# Nanobody designs against a cyanobacterial tRNA-specific adenosine deaminase

The starting design was a nanobody (VHH) modelled across two helices, a strand and an adjoining loop of a tRNA-specific adenosine deaminase from Cyanophyceae. All structures and rankings here were predicted by computer, and none came from an experiment.

Target sequence: MISQAEYDRHLYWMNKAIALAKIAGKSGEIPVGAVIIDNKNQPIAQSANRKEKNHDPTAHAEILAIRAAAQHHQNWHLNNCTLYVTLEPCPMCAGAILHARLKTVVYGTDDPKTGVLRSVANFPDATFSNHRPEIIGGIASSDCRQLLQTWFMKTRQSCSNIQHKWVT

Starting nanobody: QVQLVESGGGLVQAGGSLRLSCAASGYTSSIFFYGWYRQAPGKERELVAGIFTDSGFTYYADSVKGRFTISRDNAKNTVYLQMNSLKPEDTAVYYCAARSSGLSGKVYWGQGTQVTVSS

Backbone model:
């Protein structure tokens, strides 16, 4: 169980990640945002999904944030850092998280289809994993979930015979 | 390629106020975060307040919440730190820093300005 002060700090940085996600949503990306904070509360990287803008299927918020943070540290290890991300990481991003040796991963809403920190798998605890970050889910989860639901509904309304149910 | 110049430091009585300025010049379009840091003798440099350039989202260390206010004037490329209700514990050299986005990830530092709070 985390303290009230720790919870408030995680909520603070998750709200920054949400702001980044909203910007991405307005530009036609799935609205996922990420921030990486070091052990002195310094924001060393921020990002959002850029798959469409970069023409890059791997340009998820987490991947971009990890790469930028590693360049800042001049080191591929991020073992003193916390990743905040609005959506539970997919298999690609969970793998990158493990390779980067992040100390803590804080995520907003579960991804019931592809989330692998707890929803459809548990990559950190799998036999192939050589690293186990602290994992905290559900920070601002209602706001994160609503952002995605609203974005998908608005995107799907241009196709009047289809109602996309992202989360039920 | 980013230069930061701090000003506004000085000696002030406890309970007083100071306003620090950080003038940014050069290629500032890649900067996503400006921070004010401070370092007292024998202590580590700490982030005191910060502001994100995309949204104006602000950060404050617990020790200064309610007393310090960070703001930014985009037209002047200047970041301010309004410091009210100053305490002797606030005595330090204050540094402005700018963090660039992208894979370069560079951090630019000013030379610092001394703030001394006497009791």
């Amino acid at each position: 169980m985390i303290s009230q002060a720790e919870y408030d700090r995680h909520l603070y940085w998750m709200n920054k990640a949400i702001a980044l996600a909203k910007i991405a949503g307005k530009s036609g990306e799935i609205p996922v945002g990420a921030v990486i904070i070091d052990n002195k509360n310094q924001p060393i990287a921020q990002s959002a999904n850029r798959k469409e803008k970069n023409h890059d299927p791997t340009a998820h918020a987490e991947i971009l944030a990890i790469r930028a943070a590693a360049q800042h540290h001049q080191n591929w290890h991020l073992n003193n850092c916390t990743l905040y991300v609005t959506l539970e990481p997919c298999p690609m991003c969970a793998g990158a998280i493990l390779h980067a040796r992040l100390k803590t991963v804080v995520y907003g809403t579960d991804d019931p289809k592809t989330g692998v920190l707890r929803s459809v798998a548990n990559f950190p605890d799998a036999t192939f994993s050589n690293h186990r970050p602290e994992i905290i889910g559900g920070i601002a989860s209602s706001d994160c979930r609503q952002l995605l639901q609203t974005w998908f509904m608005k995107t799907r309304q241009s196709c009047s015979n289809i109602q996309h149910k992202w989360v039920t | 390629q980013v230069q930061l110049v701090e000003s506004g430091g000085g000696l002030v009585q406890a309970g007083g106020s100071l306003r620090l300025s950080c003038a940014a010049s050069g290629y500032t379009s890649s900067i996503f975060f400006y921070g004010w840091y401070r370092q007292a003798p024998g202590k580590e440099r700490e982030l005191v307040a910060g502001i994100f350039t995309d949204s104006g989202f602000t950060y404050y260390a617990d020790s200064v919440k309610g007393r310090f206010t960070i703001s930014r004037d985009n037209a002047k490329n200047t970041v301010y730190l309004q410091m009210n209700s100053l305490k002797p514990e606030d005595t330090a050299v204050y540094y402005c820093a700018a963090r660039s986005s992208g894979l370069s990830g560079k951090v630019y530092w000013g030379q610092g300005t001394q703030v001394t709070v006497s009791s």

Residues are numbered sequentially along each chain, without an antibody numbering scheme. The binder's CDR2 lay against the target helix bearing Tyr12, Trp13 and Lys16, while CDR1 rested on target Pro43 and Gln46. CDR3 reached target Gln42 and the helix bearing Arg67, Gln71 and His72. In the framework, Tyr37 hydrogen-bonded to target Gln42, and Glu44 formed a salt bridge with target Lys40.

Each design added mutations to the parent sequence, meaning the best nanobody up to that point, and was compared with it.

1. F33E/G102P/G105E. In CDR1, Phe33 had packed on target Pro43. In CDR3, Gly102 had grazed target Ala68, and the Gly105 backbone had hydrogen-bonded to target His72. The design ranked far worse, with no reliable pose. A charge beside proline and the loss of flexible glycines could each have contributed.

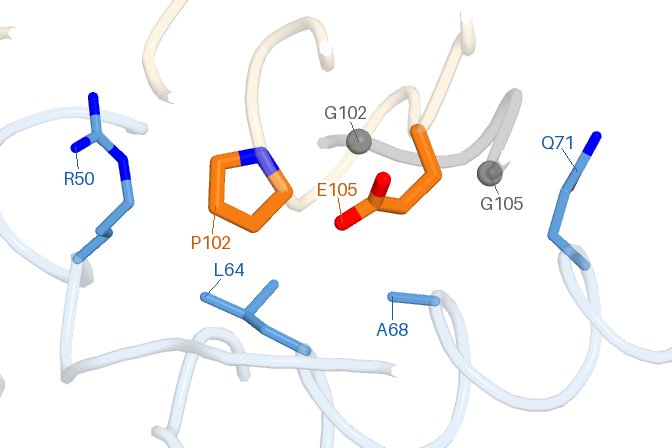
G102P and G105E near target Arg50, Leu64, Ala68 and Gln71, with old side chains gray, new ones orange and target residues blue. The close-ups each come from a single predicted structure, whose polar contacts are dashed; only those that persist from model to model count as bonds in the text.

2. F52L/D54N. Both sites were in CDR2, where Phe52 had packed on target Trp13, Lys16, Pro43 and Gln46, and Asp54 had made a salt bridge to Lys16 and a hydrogen bond to Gln46. This ranked far worse and could not be placed confidently. Leucine offered no flat ring and asparagine no charge, so either may have loosened the hold around Lys16.

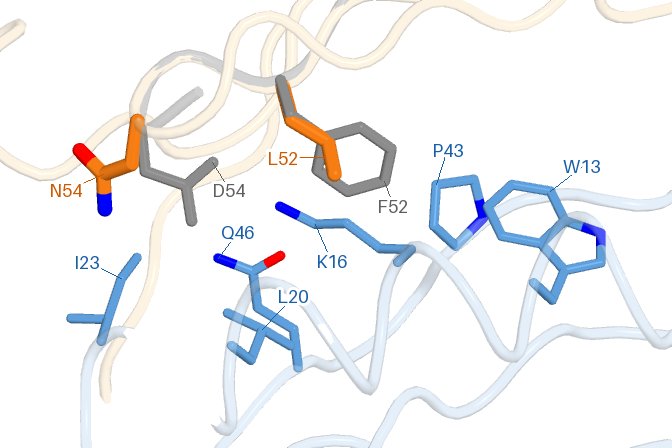
F52L and D54N, overlaid on the parent's pose, near target Trp13, Lys16, Pro43 and Gln46.

3. F52I/F57L. Phe52 had bridged the target's helix and Pro43, while Phe57, also in CDR2, had lain on target Tyr12, Asn15 and Lys16. The pair ranked far worse, leaving the pose uncertain. Branched aliphatic side chains perhaps covered this surface less well than the rings had.

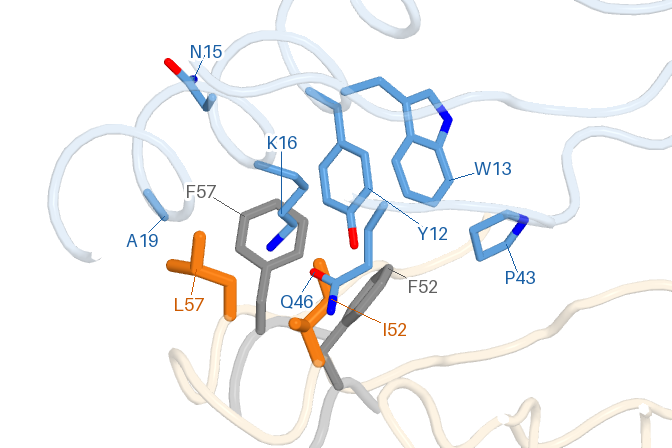
F52I and F57L beside target Tyr12, Trp13, Asn15, Lys16 and Pro43.

4. F57L/V107Q. Phe57 had covered target Tyr12, Asn15 and Lys16, and Val107 in CDR3 had brushed target His72. The result ranked far worse, without a dependable pose. Leu57 was shared with design 3, which made it a suspect, though it was never tested alone.

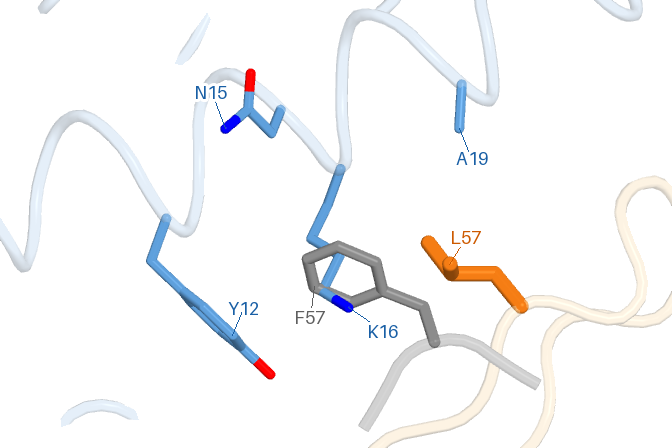
F57L beside target Tyr12, Asn15, Lys16 and Ala19.

5. F57M/S100G/S104G. Phe57 had packed along the target's Tyr12 helix, whereas neither CDR3 serine had made steady contact. This design ranked better and became the parent sequence. Met57 kept the packing on target Tyr12, Asn15 and Lys16, and Gly104 lightly touched target Gln71. Binder Phe32 gained contact with target Pro43, while Phe52 lost Gln46 and Gly105 lost its bond to His72. Unbranched methionine may have followed the helix more easily than leucine, and the glycines may have relaxed CDR3, but their effects were not separated.

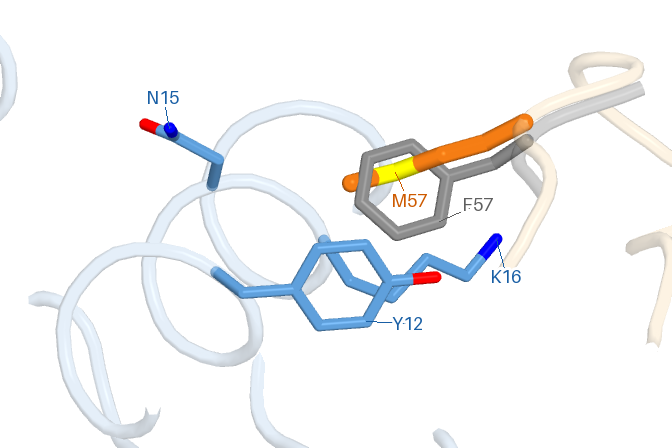
F57M beside target Tyr12, Asn15 and Lys16.

6. F52L/R99I/G104S. Phe52 had packed on target Trp13, Lys16 and Pro43. In CDR3, Arg99 had hydrogen-bonded to target Gln42, and Gly104 had skimmed target Gln71. The combination ranked far worse and had no settled pose. Isoleucine could not replace arginine's hydrogen bond, and losing the ring at 52 probably added to the cost.

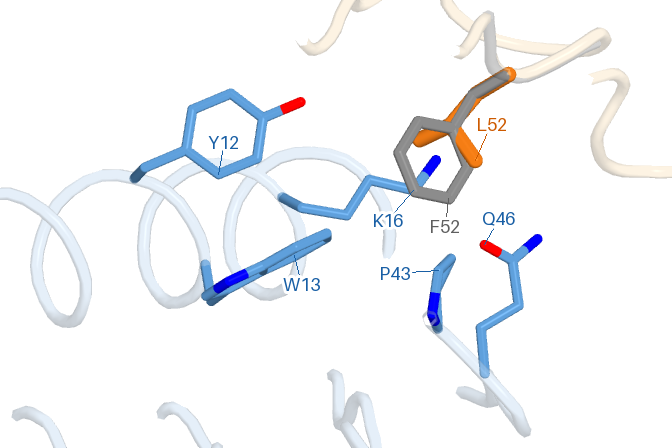
F52L, overlaid on the parent's pose, near target Trp13, Lys16 and Pro43.

7. D54S/V107L. Asp54 had paired with target Lys16 and packed on Ile23, while Val107 had only just reached target His72. The design ranked far worse, and its placement was unreliable. Neutral serine could not keep the salt bridge, a plausible cause, although Leu107 could not be excluded.

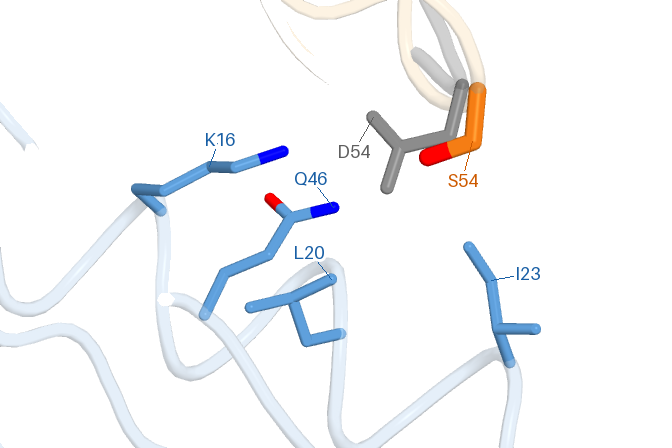
D54S near target Lys16, Leu20, Ile23 and Gln46.

8. D54E/L103A. Asp54 had sat between target Lys16 and Ile23, and Leu103 in CDR3 had packed on target Arg67 and Gln71. These mutations ranked far worse, with no confident placement. Glutamate kept the charge but may have been too long, while alanine offered little surface for packing.

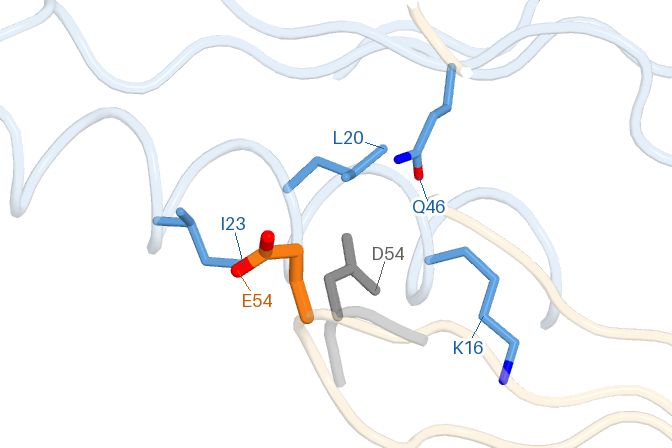
D54E near target Lys16, Leu20, Ile23 and Gln46.

9. T28I/L103Y/K106R. Leu103 had rested on target Arg67 and Gln71, but Thr28 in CDR1 and Lys106 in CDR3 had no steady partners. The design ranked far worse and lacked a trustworthy pose. Tyrosine's bulk was one possible burden, but the contacts did not establish a cause.

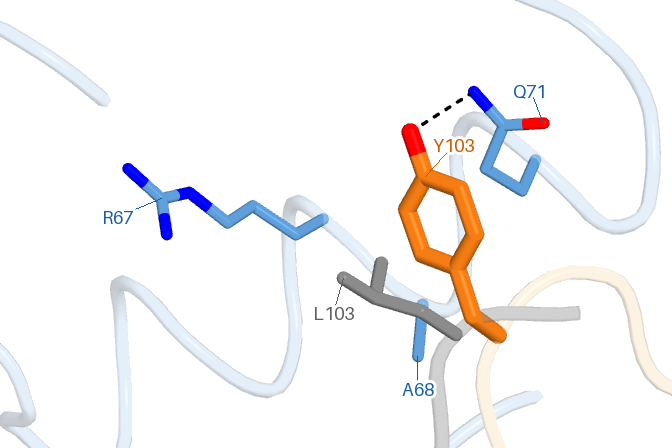
L103Y beside target Arg67, Ala68 and Gln71.

10. F52H/G102L. Phe52 had lain against target Trp13, Lys16 and Pro43, and Gly102 had grazed target Ala68. This pair ranked far worse, with the pose unresolved. Histidine's smaller, more polar ring may have packed poorly, or leucine may have crowded CDR3.

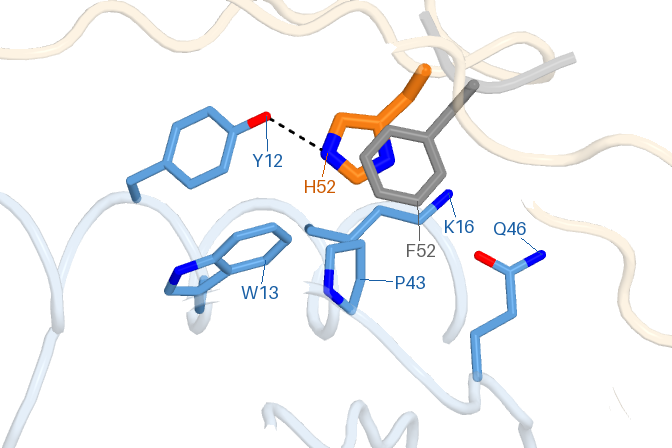
F52H near target Tyr12, Trp13, Lys16 and Pro43.

11. F52A/R99Y. Phe52 had occupied the patch by target Trp13, and Arg99 had bonded to and packed on target Gln42. The outcome ranked far worse, with no credible pose. Alanine probably left a gap, and rigid tyrosine may not have reproduced arginine's bonding geometry.

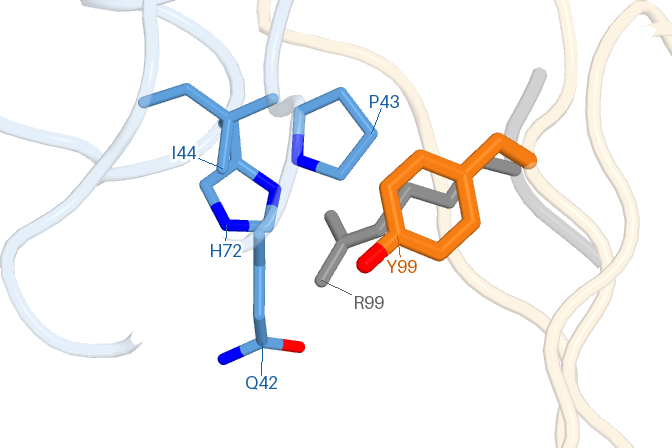
R99Y, overlaid on the parent's pose, near target Gln42, Pro43, Ile44 and His72.

12. S101D/L103V. In CDR3, Ser101 had made no steady contact, and Leu103 had packed on target Arg67 and Gln71. The design ranked better and took over as the parent sequence. Val103 kept that packing and added target Ala68, while Asp101 lightly touched target Gln46 and Arg50. Compact valine may have seated the loop closer, and aspartate may have suited the nearby positive charge, but neither was tested separately.

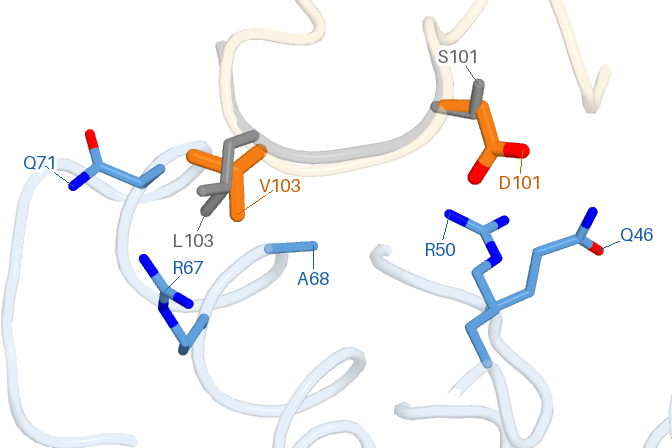
L103V and S101D near target Gln46, Arg50, Arg67, Ala68 and Gln71.

13. F52E/D54Y. Phe52 had packed on target Trp13, Lys16 and Pro43, next to Asp54's salt bridge with Lys16. Exchanging the ring and acid positions ranked far worse and gave no firm pose. It likely put a charge on a largely nonpolar patch while removing the well-placed partner of Lys16.

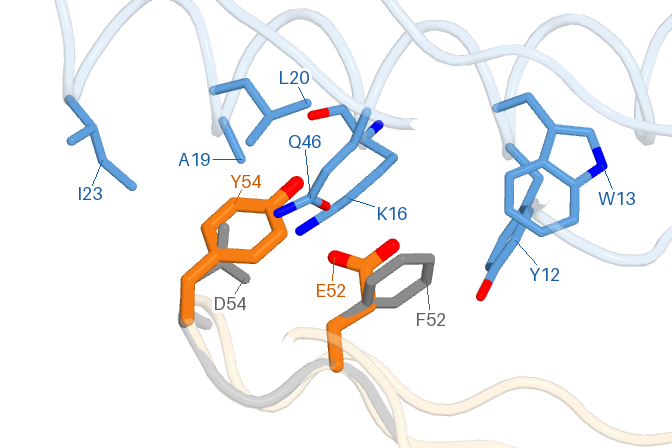
D54Y and F52E, overlaid on the parent's pose, near target Trp13, Lys16, Ile23 and Gln46.

14. F52Q/G104Y/V107L. Phe52 had covered target Trp13, Lys16 and Pro43, while Gly104 and Val107 had brushed target Gln71 and His72, respectively. The design ranked far worse, its position on the target in doubt. Polar glutamine was probably a poor substitute for the ring, and the added CDR3 bulk may also have interfered.

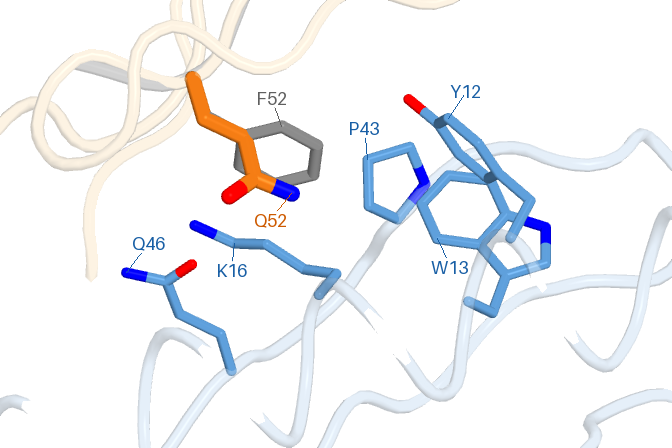
F52Q, overlaid on the parent's pose, near target Trp13, Lys16 and Pro43.

15. F52W/S55D. Phe52 had packed on target Trp13, Lys16 and Pro43, and its CDR2 neighbour Ser55 had barely reached Lys16. This design ranked far better and became the parent sequence. Trp52 kept that packing, extended it to target Gln46 and hydrogen-bonded to target Tyr12. Asp55 formed its own salt bridge with target Lys16. In CDR3, Asp101 gained a hydrogen bond to target Gln46, and Val103 lost contact with Ala68. The larger ring with its NH donor and the extra negative charge both plausibly helped.

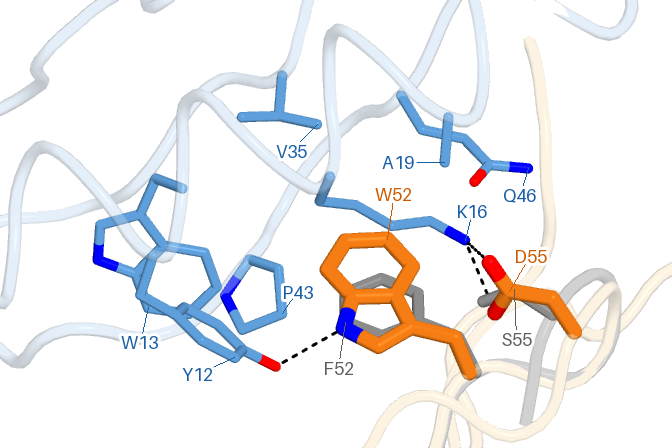
F52W and S55D near target Tyr12, Trp13, Lys16, Pro43 and Gln46.

16. F33L/G100R. Phe33 had packed on target Pro43, and Gly100 had no steady contact. The pair ranked far worse, with no reliable pose. Aromatic rings stack well on proline, so leucine may have fitted less well, or arginine may have distorted CDR3.

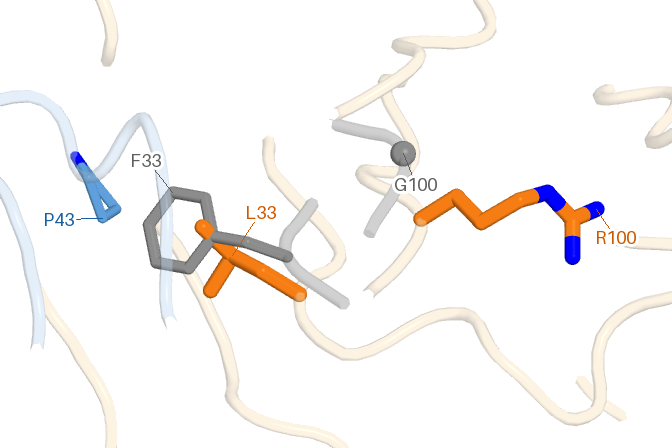
F33L and G100R with target Pro43.

17. F32L/F33M/W52Y. In CDR1, Phe32 had packed on target Pro43, Ala45 and Gln46, and Phe33 on Pro43. Trp52 had spanned the target from Tyr12 to Gln46. The design ranked far worse and could not be positioned with confidence. Shrinking or removing these rings together probably weakened the packing around target Pro43.

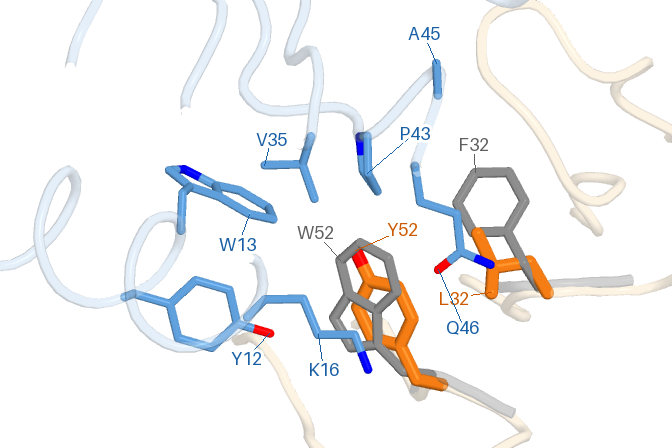
W52Y and F32L, overlaid on the parent's pose, near target Tyr12, Trp13, Pro43, Ala45 and Gln46.

18. W52F/D55S/V103Y. Trp52 had hydrogen-bonded to target Tyr12, Asp55 had paired with target Lys16, and Val103 had packed on target Arg67 and Gln71. This ranked far worse, though it retained a pose. Phe52 lost the Tyr12 bond and Gln46 packing, Ser55 only grazed Lys16, and binder Asp101 lost its bond to Gln46. Tyr103 kept valine's packing and added a hydrogen bond to target Gln71. Undoing design 15's mutations was the likely cost, though tyrosine's own effect remained unknown.

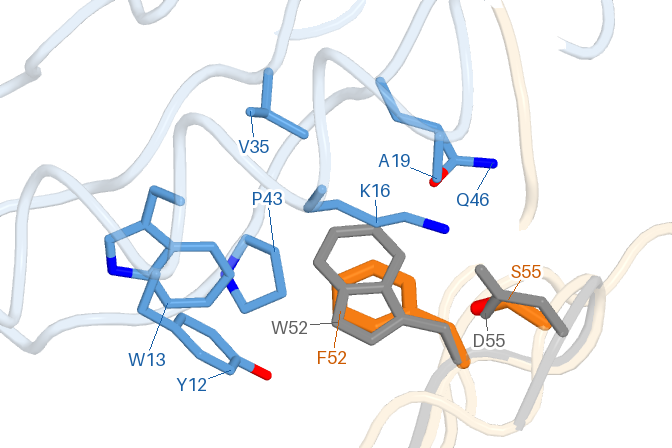
W52F and D55S near target Tyr12, Trp13, Lys16, Pro43 and Gln46.

Design 15 was the best overall, carrying F52W/S55D/F57M/S100G/S101D/L103V/S104G. It ranked far better than the starting design and had a confidently predicted interface.

Final nanobody: QVQLVESGGGLVQAGGSLRLSCAASGYTSSIFFYGWYRQAPGKERELVAGIWTDDGMTYYADSVKGRFTISRDNAKNTVYLQMNSLKPEDTAVYYCAARGDGVGGKVYWGQGTQVTVSS

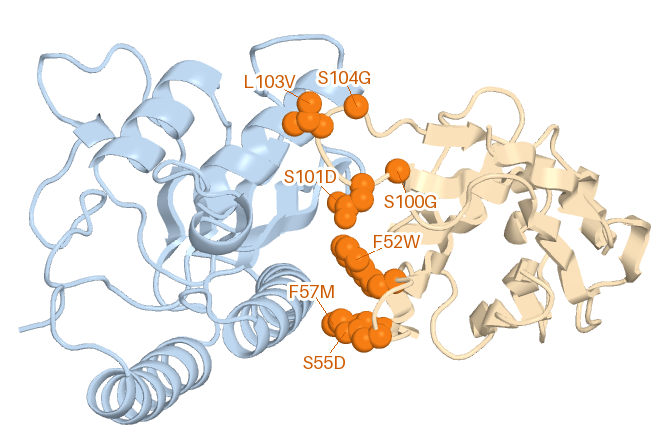
The final complex, with the target pale blue, the binder pale orange and side chains that differ from the start shown as orange spheres.

The predictions favored a binder anchored by CDR2 on the target's Tyr12, Trp13 and Lys16. That meant tryptophan at binder position 52, aspartates at 54 and 55 to flank Lys16, and methionine at 57 along the helix. Binder Phe32 and Phe33 covered target Pro43, Tyr37 and Arg99 hydrogen-bonded to target Gln42, and Glu44 paired with target Lys40. In CDR3, the favored combination had glycines at 100 and 104, aspartate at 101 facing target Gln46, and valine at 103 against target Arg67 and Gln71.

The predictions disfavored designs with aliphatic or small polar residues at 52, leucine at 57, added bulk at the CDR3 glycines, or replacements for Phe33, Asp54 or Arg99. Because mutations always came in groups, these preferences were inferences from combinations.